Client: The target is heat shock protein 15 from Pseudomonadota: MRLDKWLWAARFYKTRRLAVEAIEKHQVSVNGDNAKPARMIKIGDTLVIEKAGETFVIIIDDLSEVRGPAPKAQLLYHETEESLAKRLADREMRKLVHAPKPDKAPDKKDRQLLRKMRHSHE

The starting nanobody, numbered sequentially, is: ELQLVESGGGLVQAGGSLTVSCAASGSLSGIRRMGWSRQAPGKERELVAEITYRDYGNYADTVKGRFTISRDNAKNTLYLQMNSLKPEDTAMYYCAAVDMSAPPNASFSYWGQGTQVTVSG

Folding the sequences together gives this model.
């Protein structure tokens, strides 16, 4: 199944066009590699998604060509515990600090973390 | 509400095989994800294998190719077949589950009491 269609069906992006744009900006990687919008994905693939200043590491649990309501779309994936813990810790730090925001795009190390997490758990 | 009970642990020689089981108190159709985690003395708990409601298994690299996760929906039972066992596999093995209604970022919230696997040699 195409990556861009899956991202739309899973409700990561409101339109397929927005999913394509995010992939072309290298905001989505598959199994540690940059991807093209037409990249064929499968159940068990791991995605790293940069969105709204946060990094999501998710595992594909199911495929769908249909963008259903949120409860059904949420069955298509799960987030790793490490990814959730990092996002929650980062949110708490931002609440405690009003210092100038860090403004860095994700680098190659963040995408490579995906491969290590497949080796350790989740 | 949902209860998980592990069984089948024991002592096994290195290179041997063992199957551990986890009986669920209810239908597996209400379970989004199940898995096996293990904890050796003095170490942190680590996820060994998990299976999704579509019966897709994911494995830690340390067990990949040696362990197989499966489930039997008719018996409401999760299995872990462990082959080519090593002393490093010695741990308490815990069954865990996530409810079908849980969000995608939910951690395992139902846990069994564990079954001990000891690999000698």
């Amino acid at each position: 199944m195409r990556l861009d269609k899956w991202l739309w069906a899973a409700r990561f992006y409101k339109t397929r066009r927005l999913a394509v744009e995010a992939i072309e900006k290298h905001q989505v990687s598959v199994n540690g590699d940059n991807a093209k919008p037409a990249r064929m994905i499968k159940i068990g693939d791991t995605l790293v998604i940069e969105k709204a200043g946060e990094t999501f590491v998710i595992i594909i649990d199911d495929l769908s060509e249909v963008r259903g309501p949120a409860p059904k779309a949420q069955l298509l994936y799960h987030e790793t515990e490490e990814s959730l813990a990092k996002r929650l810790a980062d949110r708490e730090m931002r609440k405690l600090v009003h210092a100038p925001k860090p403004d860095k795009a994700p680098d190659k190390k963040d995408r490579q973390l995906l491969r290590k997490m497949r080796h350790s758990h989740e | 509400e949902l209860q998980l009970v592990e069984s089948g642990g024991g002592l096994v020689q290195a290179g041997g095989s063992l199957t551990v089981s986890c009986a669920a108190s209810g239908s597996l159709s209400g379970i989004r994800r199940m898995g096996w985690s293990r904890q050796a003395p003095g170490k942190e708990r680590e996820l060994v294998a998990e299976i999704t409601y579509r019966d897709y298994g994911n494995y830690a690299d340390t067990v990949k190719g040696r362990f197989t996760i499966s489930r039997d929906n008719a018996k409401n039972t999760l299995y872990l077949q462990m082959n080519s066992l090593k002393p490093e596999d010695t741990a308490m093995y815990y069954c865990a589950a996530v409810d079908m209604s849980a969000p995608p970022n939910a951690s395992f919230s139902y846990w069994g009491q564990g079954t001990q696997v000891t690999v000698s040699g």

Consultant: All structures and outcomes here are computed predictions, untested by experiment.

Client: Binder Y53, in CDR2, hydrogen-bonds to target D62 and the backbone of L75, and rests against L75. Does Y53L favour or disfavour binding?

Consultant: It strongly disfavours predicted binding. No reliable complex emerges, probably because leucine keeps hydrophobic bulk but lacks tyrosine's ring and hydrogen-bonding hydroxyl.

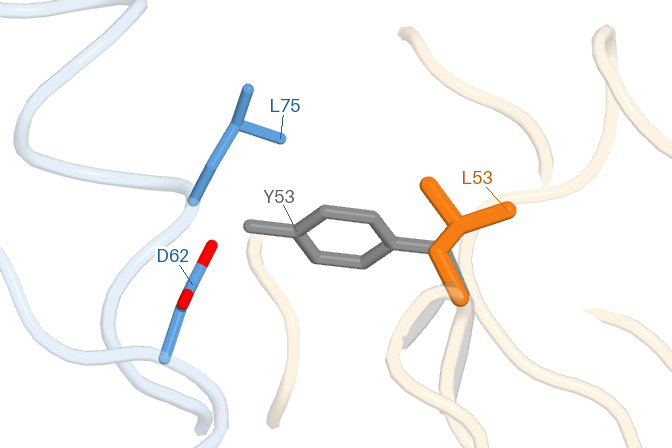
Y53L overlaid on the earlier pose, with the old side chain gray, the new orange, and target D62 and L75 blue. Each close-up shows one of several predicted models, with close polar atoms joined by dashes; the description keeps to bonds found in a majority of the models.

Client: Binder N105, in CDR3, touches target E79 and L84. Is N105S worth pursuing?

Consultant: Yes, it is predicted to bind far better and becomes the template. The pose shifts, and serine both touches and hydrogen-bonds to target E79. Its shorter side chain may fit better against that strand.

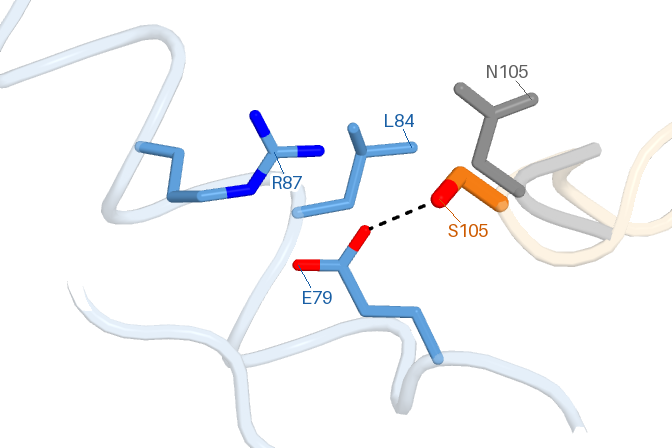
N105S near target E79, L84 and R87, with the old binder overlaid on the new pose.

Client: Binder N58, in CDR2, grazes target G44, I59 and H78. Does N58R do anything to binding?

Consultant: Not really; the prediction is neutral, so the template stays. Arginine leans on target I59, apparently adding little.

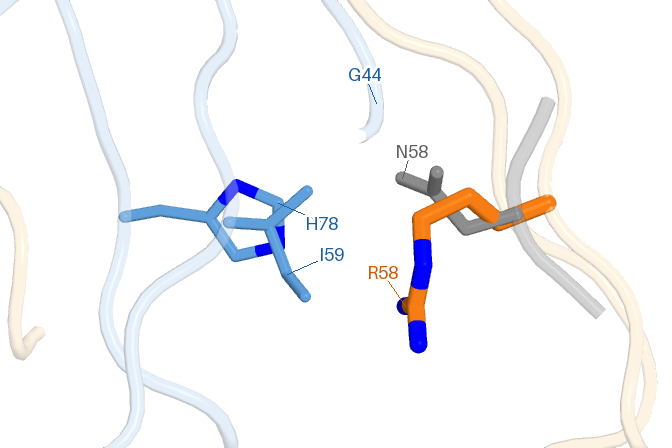
N58R near target G44, I59 and H78.

Client: Binder Y56, in CDR2, lies against target I43 and G44 and hydrogen-bonds to the I43 backbone. Is Y56G favourable or unfavourable?

Consultant: Highly unfavourable in the prediction, with no dependable placement. Removing the side chain presumably sacrifices packing and may loosen the loop.

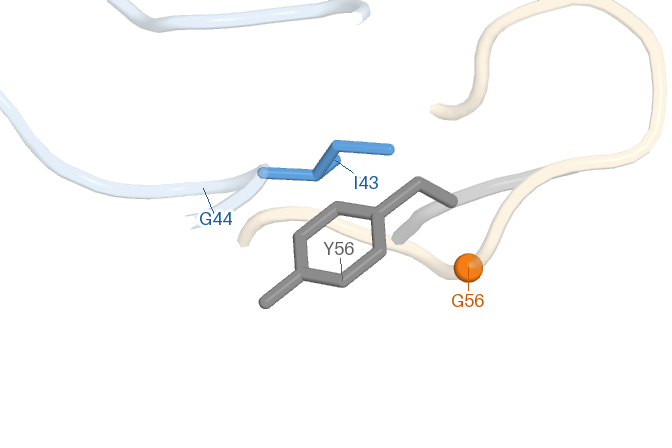
Y56G on the earlier pose, near target I43 and G44.

Client: Binder R32, in CDR1, hydrogen-bonds to the target backbone at Q74 and Y77 and touches L75. Is R32Y worth pursuing?

Consultant: No, it is expected to bind far worse. The docking becomes uncertain; a rigid tyrosine probably cannot reproduce arginine's bonds to backbone carbonyls.

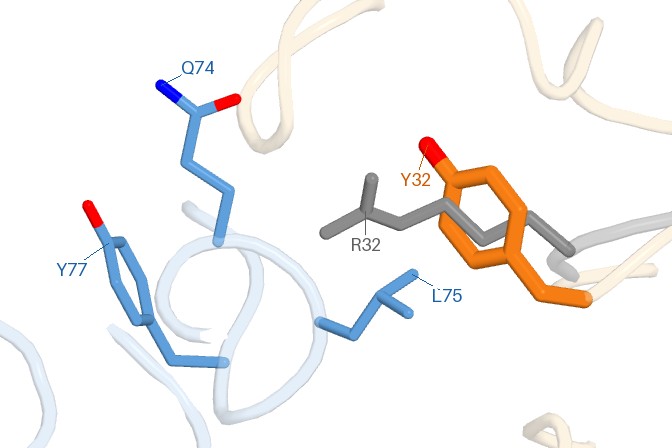
R32Y on the earlier pose, near target Q74, L75 and Y77.

Client: Does R32S, putting a small polar residue at those same backbone contacts, affect binding?

Consultant: Yes, it sharply weakens predicted binding, leaving no convincing complex. Serine can hydrogen-bond but is likely too short to reach.

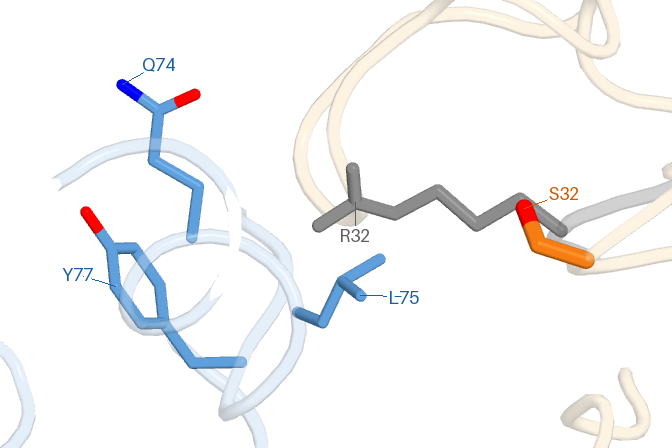
R32S on the earlier pose, near target Q74, L75 and Y77.

Client: Binder E50, in CDR2, hydrogen-bonds to target H78. Comment on whether E50H favours binding.

Consultant: It heavily disfavours modelled binding, and the binder finds no clear position. A carboxylate seems a better partner for the target's histidine than another histidine.

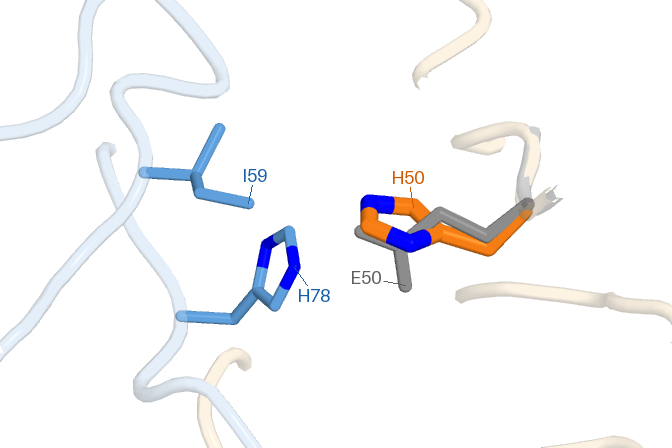
E50H on the earlier pose, near target I59 and H78.

Client: Binder R54, in CDR2, forms a salt bridge with target D62. Is R54E worth taking forward?

Consultant: No, predicted binding is far worse, without a trustworthy arrangement. Reversing the charge probably turns attraction to this acidic loop into repulsion.

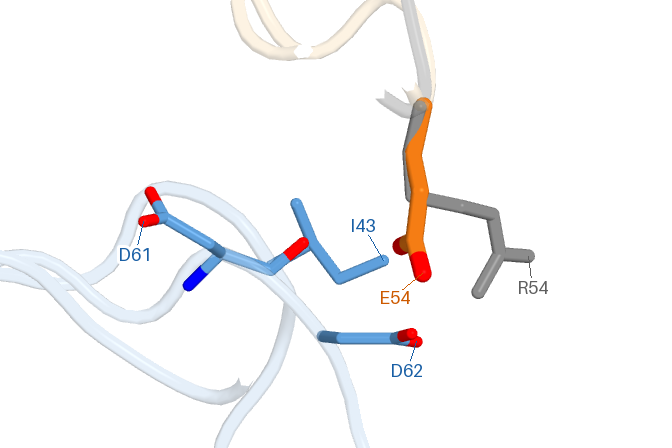
R54E on the earlier pose, near target I43, D61 and D62.

Client: The template's S105 hydrogen-bonds to target E79. Does S105K make any difference?

Consultant: Yes, it greatly weakens computed binding, and the pose is unresolved. Although lysine's charge complements glutamate, serine outperforms both lysine and asparagine, suggesting that space is tight.

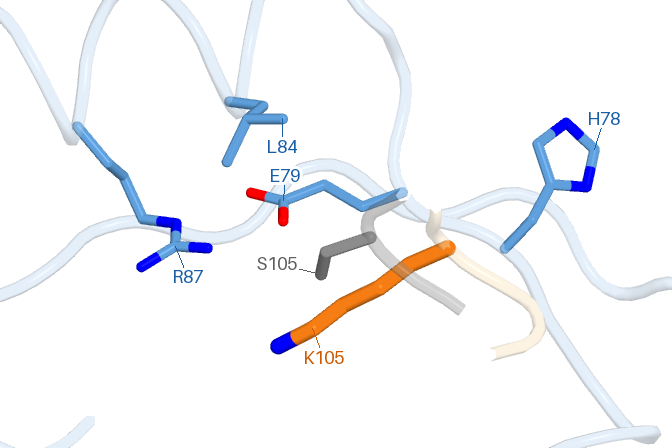
S105K on the earlier pose, near target H78, E79, L84 and R87.

Client: Back at binder R32, which holds the target's Q74 and Y77 backbone, does R32I help or hurt?

Consultant: It badly hurts predicted binding, with no reliable docking. Isoleucine offers no side-chain hydrogen bonds. Together, the aromatic, small and aliphatic replacements suggest that arginine's reach and donor groups both matter.

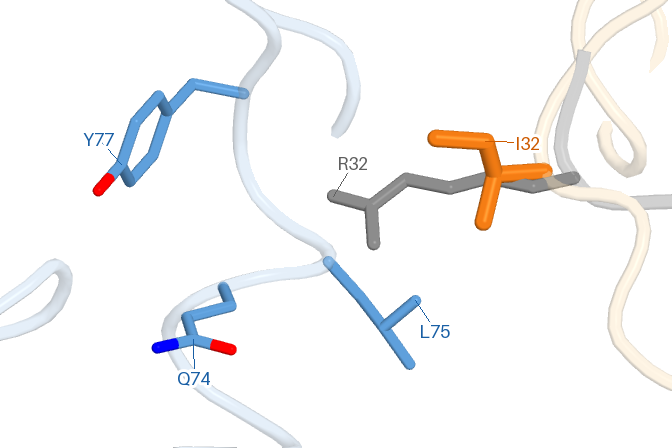
R32I on the earlier pose, near target Q74, L75 and Y77.

Client: Binder Y110, in CDR3, has no consistent contact with the target. Is Y110W worth pursuing?

Consultant: Not for binding, which is predicted to be about unchanged, so the template keeps tyrosine. Tryptophan doesn't engage the target either. Binder T52 loses its contact with target D61, apparently at little cost.

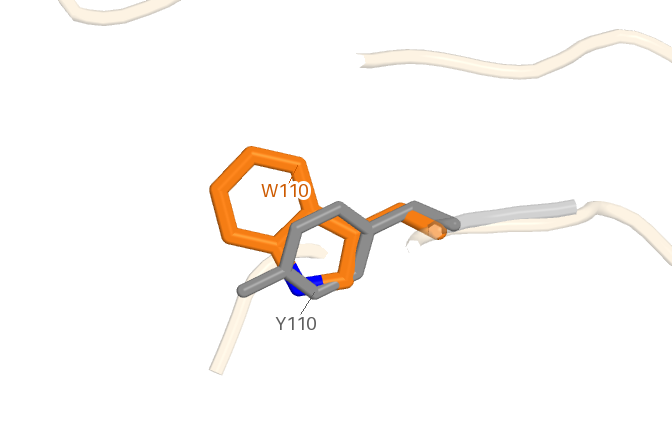
Y110W, with no target residue close enough to draw.

Client: Binder R33, in CDR1, rests against target H78. Does R33N do anything to binding?

Consultant: Yes, modelled binding is much weaker, with no well-defined complex. Asparagine may be too short to lie against the histidine ring.

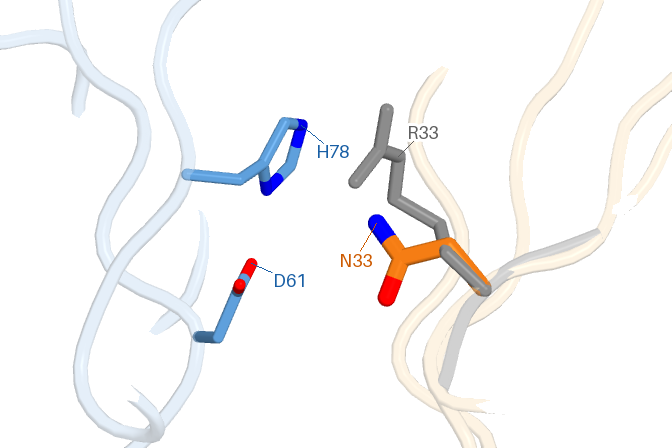
R33N on the earlier pose, near target D61 and H78.

Client: Binder P104, in CDR3, touches target Q74 and Y77 and makes a backbone-to-backbone hydrogen bond with E79. Does P104L favour or disfavour binding?

Consultant: It strongly disfavours predicted binding, leaving the placement uncertain. Proline's compact ring probably fits this surface while positioning the backbone to meet the target strand.

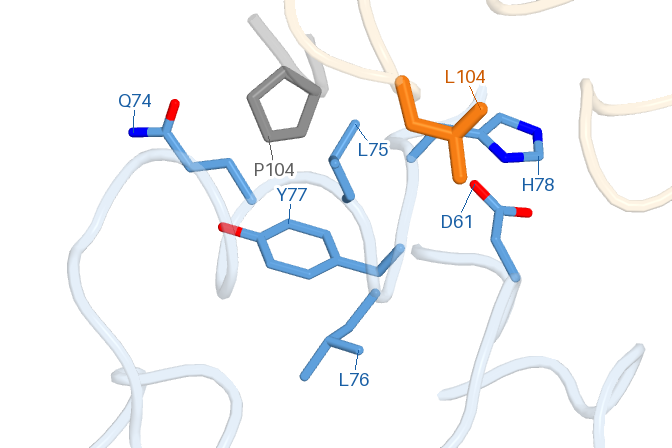
P104L on the earlier pose, near target Q74, L75, Y77 and H78.

Client: Binder N58 only brushes target G44, I59 and H78. Is N58P a variant worth keeping?

Consultant: No, it is expected to bind far worse, and no credible pose emerges. Those light contacts don't explain the drop. Since arginine is tolerated, proline may be distorting the binder's backbone.

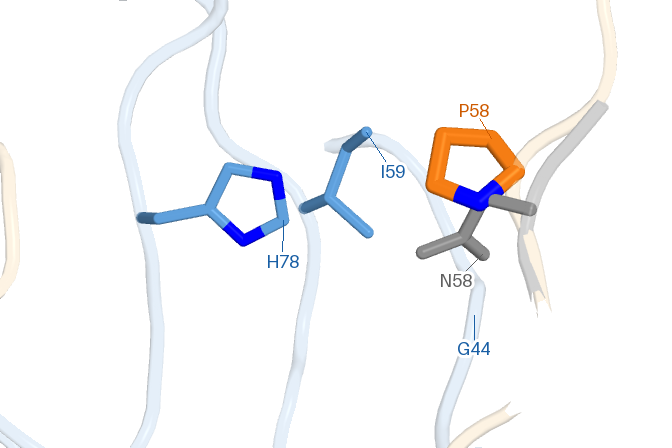
N58P on the earlier pose, near target G44, I59 and H78.

Client: Binder P103, in CDR3, makes no lasting target contact. Does P103G affect binding at all?

Consultant: Yes, it strengthens predicted binding and joins N105S in the template. Glycine makes no regular contact either, but binder F108 gains a backbone hydrogen bond to target E81, while binder Y53 loses its bond to target D62. Added flexibility may let CDR3 settle more favourably.

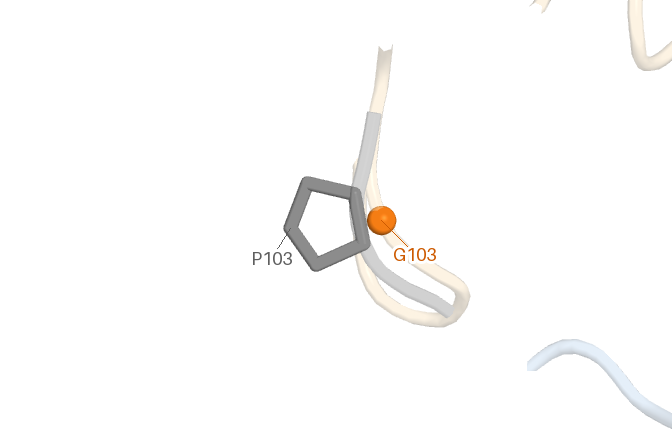
P103G, with no target residue close enough to draw.

Client: Binder S107, in CDR3, skims target E81 and L84. Comment on whether S107F favours binding.

Consultant: It strongly favours predicted binding and enters the template. Phenylalanine lies across target E81, L84, A85 and L88, and binder S105 gains contact with target L84. The ring probably covers a largely hydrophobic helix face that serine leaves exposed.

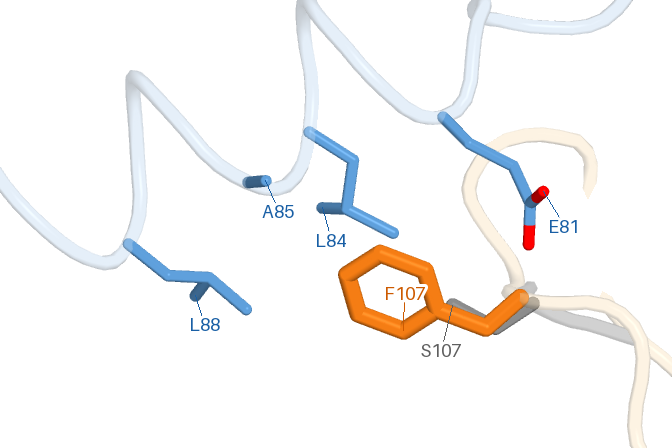
S107F near target E81, L84, A85 and L88.

Client: Which design is best overall?

Consultant: P103G+N105S+S107F, predicted to bind far better than the start, with a confidently modelled interface: ELQLVESGGGLVQAGGSLTVSCAASGSLSGIRRMGWSRQAPGKERELVAEITYRDYGNYADTVKGRFTISRDNAKNTLYLQMNSLKPEDTAMYYCAAVDMSAGPSAFFSYWGQGTQVTVSG

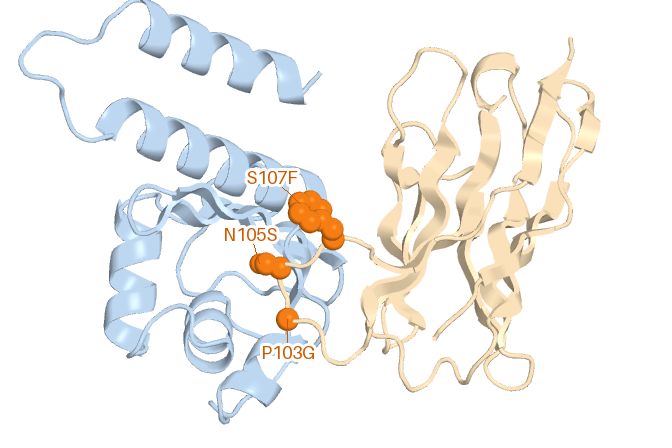
The final complex, with the target pale blue, the binder pale orange and the mutated side chains as orange spheres.

Client: What does this target want from a binder?

Consultant: The predictions favour hydrogen bonds to its exposed backbone, supported by packing. In the binder's CDR1, that means long arginines: R32 reaching the target backbone at Q74 and Y77, and R33 lying against target H78. In CDR2, they favour acidic E50 for target H78, basic R54 for target D62, and tyrosines at 53 and 56 against target L75 and I43 respectively.

In CDR3, they favour flexible glycine at 103 but rigid proline at 104, a small hydroxyl at 105 for target E79, and an aromatic ring at 107 for the target helix around L84 and L88.

They argue against replacing R32 or E50, shortening R33, Y53 or Y56, reversing R54's charge, adding bulk at 104 or 105, or putting proline at 58. The larger side chains of N58R and Y110W bring no predicted gain.